User: The target is the iron-sulfur subunit of succinate dehydrogenase from Enterobacteriaceae, or possibly one domain of it. What is the site like, given these sequences?

Target: MGTTRWEKRNIAEAIPIWKEELCTQCNHCVAACPHSAIRAKVVSPEAMEHAPASLHSLDVKSRDMRGQKYVLQVAPEDCTGCNLCVEVCPAKDRQNPEIKAINMMSRP

Starting minibinder, 73 residues: YDYEKIRYFRRLRREERRLMKKGEFSFYDFMYIKREGYDILEYLKRKGNYRAYRRMKRYYIKFIIMAVKYMNQ

Backbone model:
């Protein structure tokens, strides 16, 4: 049996995936996560230039940090799949309210 | 006793509101109530009482939203 190292990787069946275009930057998902698997960061546009092209970001809404970027990151190794982050998220797609700014997505 | 756990959490939420009104709601209070709420959610989920679980989630979410609003003022 090939049960060696991959059983210790703690692969969750479903993890939260961020849809930044819907996000209101309320941080309710960050607060709700009991394992701190979801983290919000504010970074400079210069730091974003050195980030992978796949890293999604938004302009920060707070006037005090205008010009900075808001990034929501999920640590999948810390996620237990409890769904609380999705439940607490207020940001829904107008045409399909089942789609939120954060959704539980199965790993391929 | 599943609904007794929900009633207990509702008492914690009343205490949350009382402490906020007095300006005495601390980060320790937030973490304590959060941990208690999560433990109840896990208990109800494992027991398979999904009706109670859904009701408890609503209270947990309300707790989180109110706590975030308080911390941001």
């Amino acid at each position: 049996m090939g049960t060696t190292r991959w059983e210790k990787r703690n692969i969750a069946e479903a993890i939260p995936i961020w849809k930044e275009e819907l996000c209101t930057q309320c941080n309710h998902c960050v607060a709700a996560c009991p394992h701190s698997a979801i983290r919000a960061k504010v970074v400079s546009p210069e730091a974003m230039e050195h980030a992978p092209a796949s890293l999604h970001s938004l302009d920060v809404k707070s006037r005090d940090m205008r010009g900075q970027k808001y990034v929501l990151q999920v640590a999948p190794e810390d996620c237990t799949g409890c769904n609380l982050c999705v439940e607490v998220c207020p940001a829904k797609d107008r045409q399909n309210p089942e789609i939120k700014a954060i959704n539980m997505m199965s790993r391929p | 006793y599943d609904y007794e756990k929900i009633r207990y959490f509702r008492r914690l939420r009343r205490e949350e509101r009382r402490l906020m009104k007095k300006g005495e709601f601390s980060f320790y209070d937030f973490m304590y109530i959060k941990r208690e709420g999560y433990d109840i959610l896990e208990y109800l989920k494992r027991k398979g009482n999904y009706r109670a679980y859904r009701r408890m989630k609503r209270y947990y979410i309300k707790f989180i939203i109110m706590a975030v609003k308080y911390m941001n003022q």

Expert: The site combines the target's helical residues His28, Val30, Ala31, Ala32, Leu84, Glu87 and Val88 with its loop residues Cys26, Asn27, Cys33, Pro34, His35, Ser36, Thr80 and Cys82. Every structure and binding outcome here comes from computation, not from experimental measurement.

User: The first candidate makes the binder mutations Lys34Val and Tyr60Lys. What happens?

Expert: On binder helix 2, Lys34 hydrogen-bonds to the backbone of target Ala31 and Cys33. On helix 3, Tyr60 bonds to target Ala32's backbone and rests against Ala32 and Leu84. Predicted affinity falls sharply, and no reliable binding pose emerges. Losing those hydrogen bonds is a plausible cause, though neither mutation is isolated.

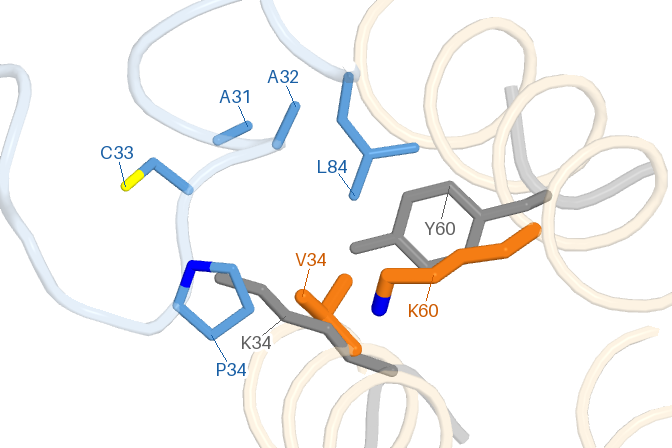
Lys34Val and Tyr60Lys are shown with old side chains gray, new ones orange, and target Ala31, Ala32, Cys33, Pro34 and Leu84 blue. Only one of the repeated predictions is pictured each time, with dashes for its possible hydrogen bonds; a bond that most other predictions lack is treated as absent in the text.

User: What about Tyr38Asn with Ile61Tyr?

Expert: Binder Tyr38, on helix 2, lies against target Pro34 and His35 and hydrogen-bonds to the latter. Binder Ile61, on helix 3, touches target Glu87 and Val88. The pair is computed to be strongly unfavorable, leaving the binder's placement uncertain. Asparagine may be too short to replace the ring, or the new tyrosine may fit poorly.

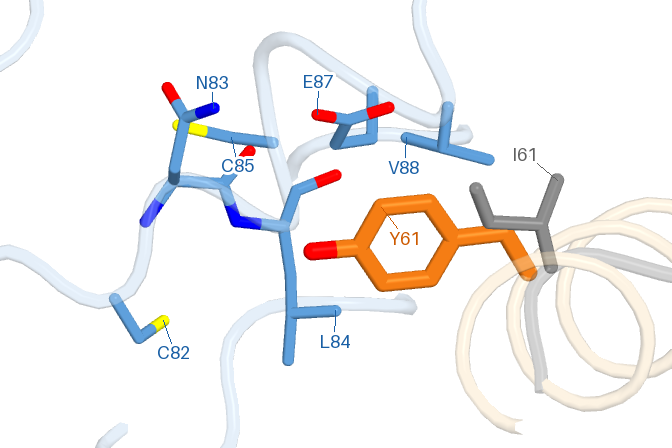
Ile61Tyr is overlaid on the earlier pose, near target Leu84, Glu87 and Val88.

User: And Asp29Arg with Ile65Val?

Expert: Binder Asp29, on helix 2, has no lasting target contact, while Ile65, on helix 3, meets target His28 and Val88. Predicted affinity rises, and this becomes the working design. Val65 keeps only the His28 contact, and Arg29 gains no steady partner, so the contacts do not explain the improvement.

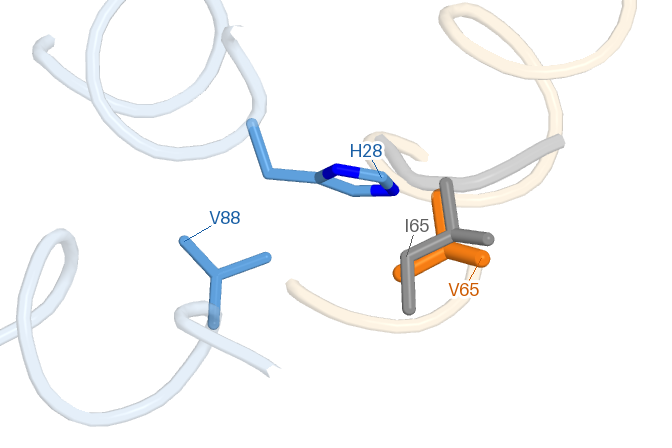
Ile65Val appears beside target His28 and Val88.

User: From there, how do Tyr38Asn and Val68His fare?

Expert: Binder Tyr38 now hydrogen-bonds to target Thr80 as well as His35, and Val68, on helix 3, touches target His28. Predicted affinity falls steeply. His68 reaches target Asn27, His28 and Ala31 and hydrogen-bonds to His28, but Asn38 retains only target Pro34. Binder Leu41 also loses target Leu84, which binder Ile61 picks up. The new contacts may not repay the lost tyrosine, or histidine may itself be costly.

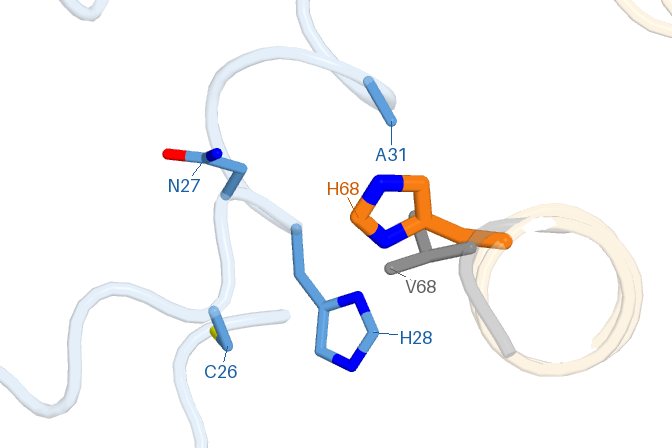
Val68His is shown with target Cys26, Asn27, His28 and Ala31.

User: What do Lys34Tyr and Val68Leu do?

Expert: They replace the lysine bonded to target Ala31 and Cys33 and the valine beside target His28. This candidate is computed to be very unfavorable, with no dependable pose. Tyrosine probably cannot imitate the way lysine's flexible, charged tip reaches backbone oxygens, although leucine could contribute.

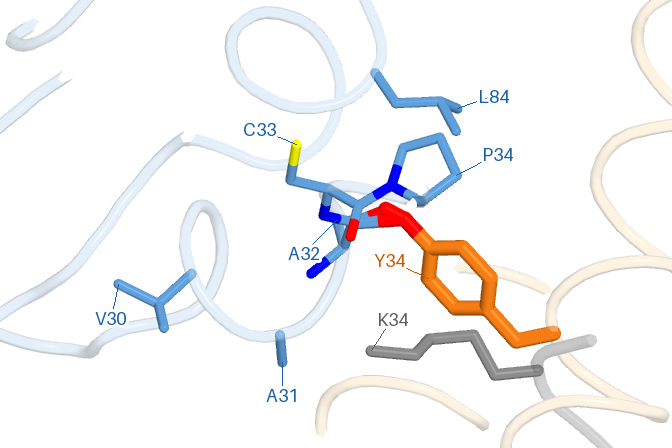
Lys34Tyr is drawn with target Val30 through Pro34 and Leu84.

User: How about Tyr38Val with Leu41Phe?

Expert: Binder Tyr38 engages target Pro34, His35 and Thr80, and Leu41, a turn along helix 2, leans on target Leu84. Predicted affinity falls a long way, and the binder cannot be placed with confidence. Valine lacks tyrosine's reach and hydroxyl, which may matter, and phenylalanine may crowd its neighbors.

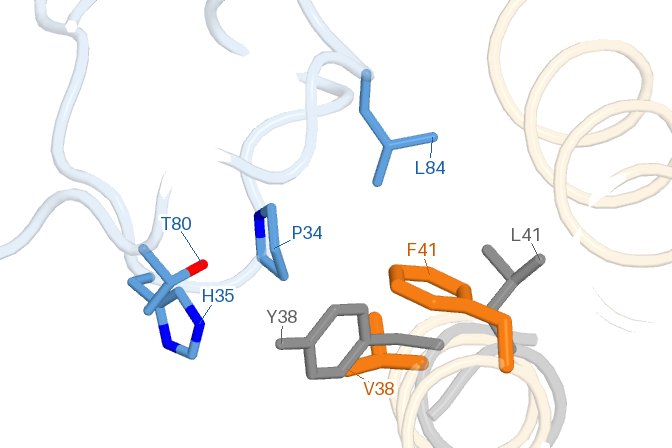
Tyr38Val and Leu41Phe appear with target Pro34, His35, Thr80 and Leu84.

User: What follows from Glu24Arg and Tyr59Asp?

Expert: Neither binder Glu24, in a loop, nor Tyr59, on helix 3, touches the target consistently. Predicted affinity is about unchanged, and the working design stays. The replacements form no steady contacts either, which probably explains why the charge changes are tolerated.

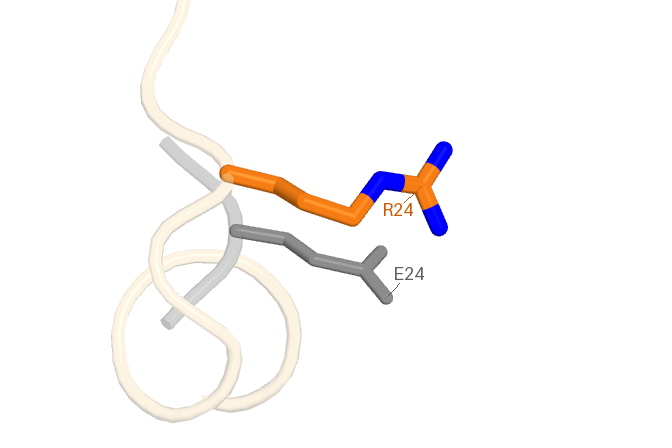
Glu24Arg is shown with no target residue close enough to draw.

User: And Leu41Ile with Val68Phe?

Expert: Binder Leu41 contacts target Leu84, and Val68 contacts target His28. The combination is computed to be highly unfavorable. Ile41 still meets Leu84, now joined by binder Ile61, and Phe68 spreads over target Asn27, His28 and Ala31, but binder Ile65's replacement, Val65, loses His28. The large ring may disturb helix 3's seating, or isoleucine's branching may suit helix 2 poorly. Touching more residues need not mean fitting better.

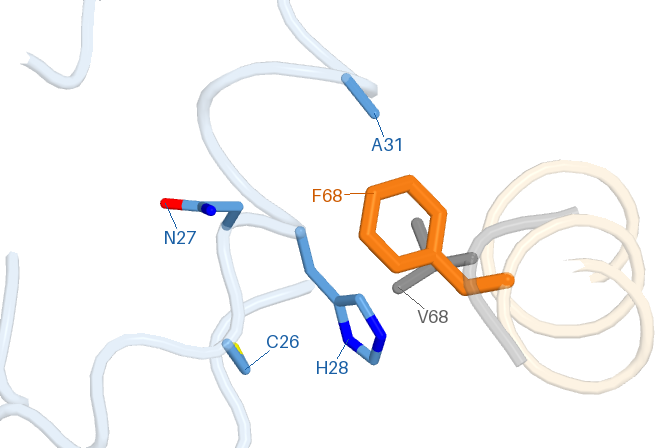
Val68Phe is shown near target Asn27, His28 and Ala31, with the old binder overlaid on the new pose.

User: What if Tyr38Gly accompanies Leu41Phe?

Expert: Again, the original tyrosine meets target Pro34, His35 and Thr80, and the leucine meets target Leu84. Predicted affinity falls heavily, without a trustworthy pose. Glycine removes the side chain altogether and may loosen helix 2, though phenylalanine's share remains unknown.

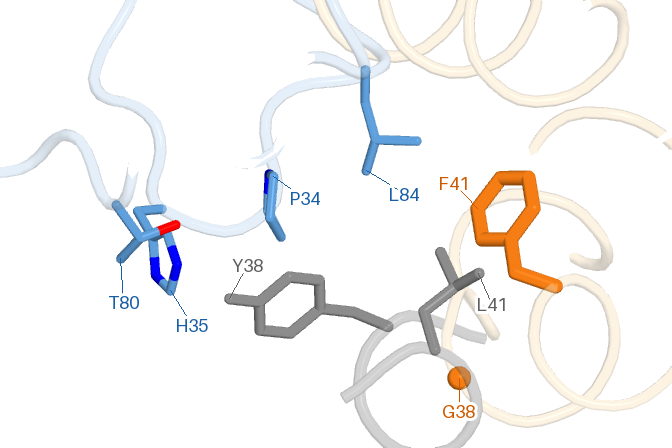
Tyr38Gly and Leu41Phe are overlaid on the earlier pose beside target Pro34, His35, Thr80 and Leu84.

User: How does Lys34Leu with Val68Tyr compare?

Expert: Binder Lys34 bonds to the backbone of target Ala31 and Cys33, while Val68 sits against target His28. This pairing is computed to be strongly unfavorable, and no clear binding arrangement results. Leucine's side chain cannot donate hydrogen bonds, and tyrosine may be too bulky for the valine's place.

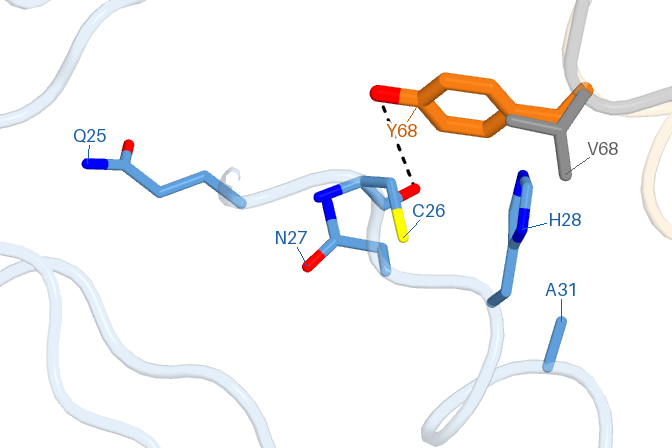
Val68Tyr appears with target Gln25 through His28 and Ala31.

User: What about Tyr60Leu and Ile61Val?

Expert: Binder Tyr60 bonds to target Ala32's backbone and touches Leu84, and binder Ile61 lies against target Glu87 and Val88. Predicted affinity falls sharply. Both replacements keep those packing partners, but the Ala32 hydrogen bond disappears. Binder Lys57 also loses its salt bridge to target Glu87, while gaining a bond to target Cys82's backbone. The lost polar interactions plausibly outweigh the contacts gained.

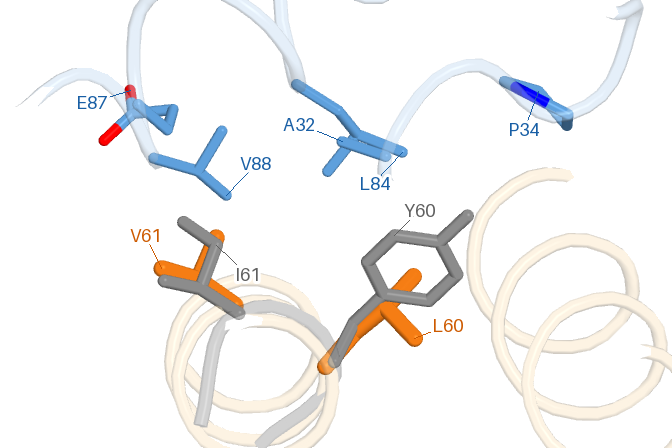
Tyr60Leu and Ile61Val are drawn with target Ala32, Pro34, Leu84, Glu87 and Val88.

User: And Glu16Arg with Val65Pro?

Expert: Binder Glu16, on helix 1, has no regular target partner, whereas Val65 touches target His28. The candidate is computed to be very unfavorable. Arg16 finds no steady contact and Pro65 retains His28, but binder Tyr38 loses its bond to target His35, and binder Leu41 leaves target Leu84. Proline lacks the backbone hydrogen a helix relies on, so it may distort helix 3 and shift the interface.

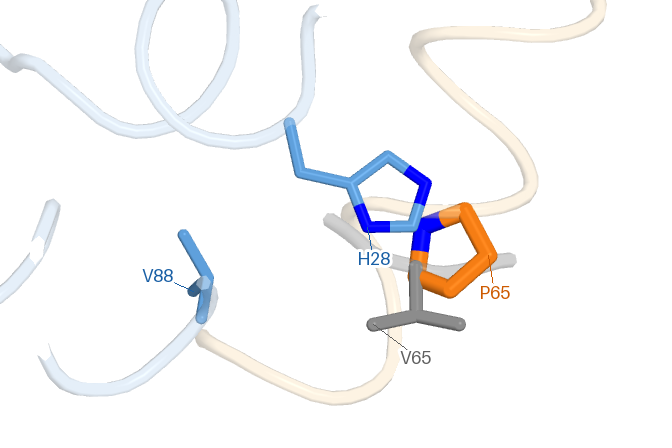
Val65Pro is shown beside target His28 and Val88.

User: What happens with Arg35Ile and Ile64Lys?

Expert: Binder Arg35, on helix 2, only grazes target Pro34, while Ile64, on helix 3, covers target Ala31 and Ala32. Predicted affinity falls steeply, and the pose is unresolved. Burying a charge against two nonpolar alanines is a likely cause, although the mutations are not separated.

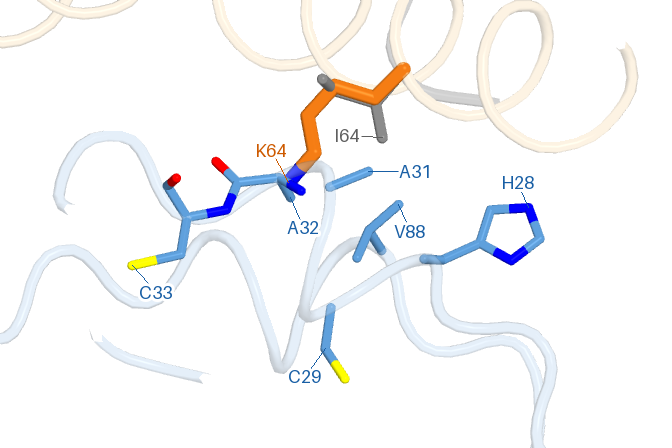
Ile64Lys is overlaid on the earlier pose near target His28, Ala31, Ala32 and Val88.

User: How do Ile61Phe and Val65Ile fare?

Expert: Binder Ile61 touches target Glu87 and Val88, and Val65 touches target His28. The pair is computed to be favorable and enters the working design. Phe61 keeps both partners and adds target Leu84, while the restored Ile65 meets His28. Binder Tyr38 also reaches Leu84 but gives up its hydrogen bond to target His35. The phenyl ring may fill the hydrophobic patch more completely, though isoleucine could share the credit.

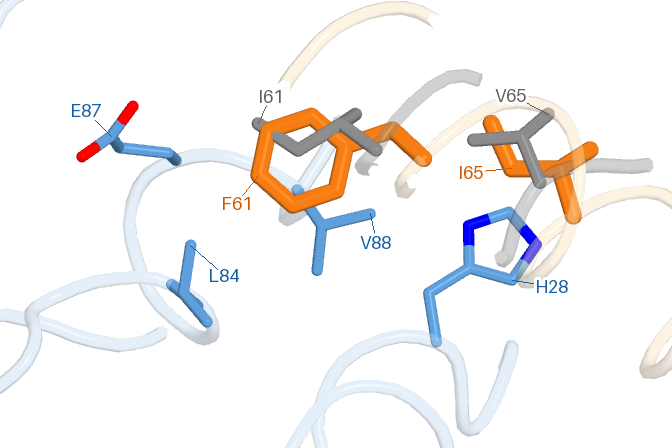
Ile61Phe and Val65Ile appear with target His28, Leu84, Glu87 and Val88.

User: On that background, what do Tyr32Arg and Lys69Arg do?

Expert: Binder Tyr32, on helix 2, and Lys69, on helix 3, lack persistent target contacts. Predicted affinity holds roughly level, so neither mutation is kept. Neither arginine engages the target steadily, which probably accounts for the indifference.

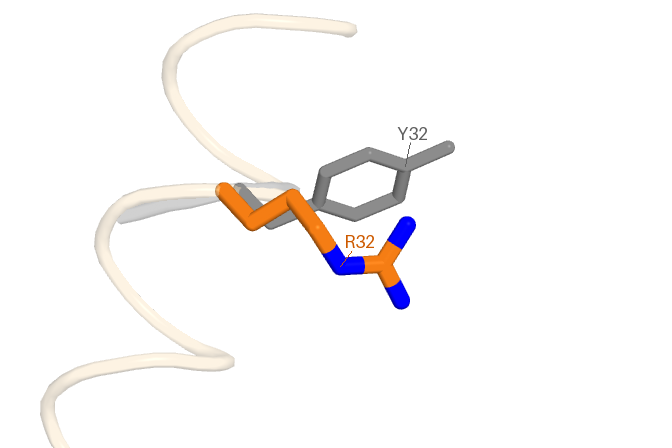
Tyr32Arg is shown without target residues, none being near enough to draw.

User: And Ile33Val with Leu44Phe?

Expert: Both positions lie on binder helix 2, without stable target contacts. The candidate is computed to be about neutral, and the working design stays. The new side chains also find no lasting partner, suggesting some freedom of size here.

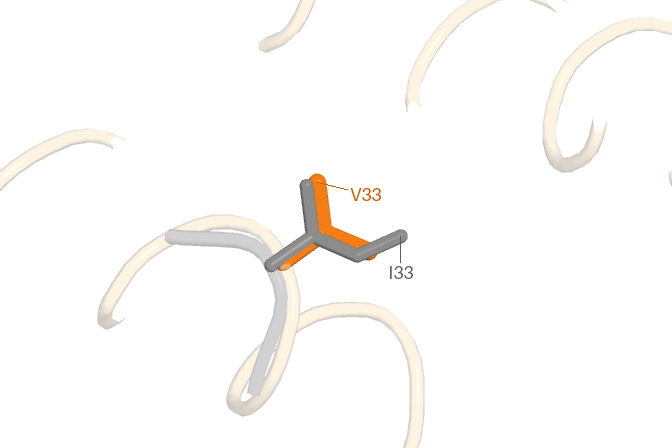
Ile33Val appears with no target residue within drawing range.

User: Which design is best overall?

Expert: It is the working design carrying Asp29Arg and Ile61Phe, with position 65 back at isoleucine. Its predicted affinity is far above the starting design's, and its interface is modelled with confidence.

Final sequence: YDYEKIRYFRRLRREERRLMKKGEFSFYRFMYIKREGYDILEYLKRKGNYRAYRRMKRYYFKFIIMAVKYMNQ

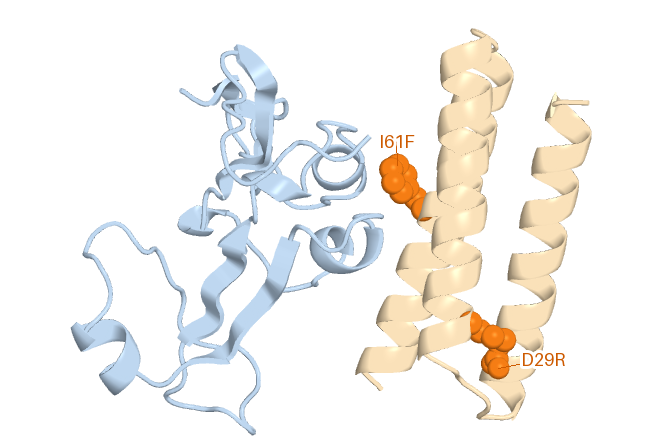
The whole final complex shows the target in pale blue, the binder in pale orange, and side chains differing from the start as orange spheres.

User: What does this target want from a binder?

Expert: The predictions favor two helices combining hydrophobic packing with well-placed polar groups. On binder helix 2, that means Phe30 against target Ala31, Lys34 donating hydrogen bonds to the target backbone, aromatic Tyr38 across target Pro34, His35 and Leu84, and Leu41 against that same leucine.

On binder helix 3, they favor Lys57 pairing with target Glu87, Tyr60 bonding to target Ala32's backbone, and Phe61 spanning target Leu84, Glu87 and Val88. Nonpolar Ile64 covers target Ala31 and Ala32, while isoleucine or valine at binder position 65 and a compact valine at 68 meet target His28.

Because the mutations come in pairs, advice on single positions is inference. The predictions argue against replacing binder Lys34, Tyr38 or Tyr60, reshaping Leu41, enlarging Val68, charging position 64 or putting proline in helix 3. Positions without steady target contacts appear much more tolerant.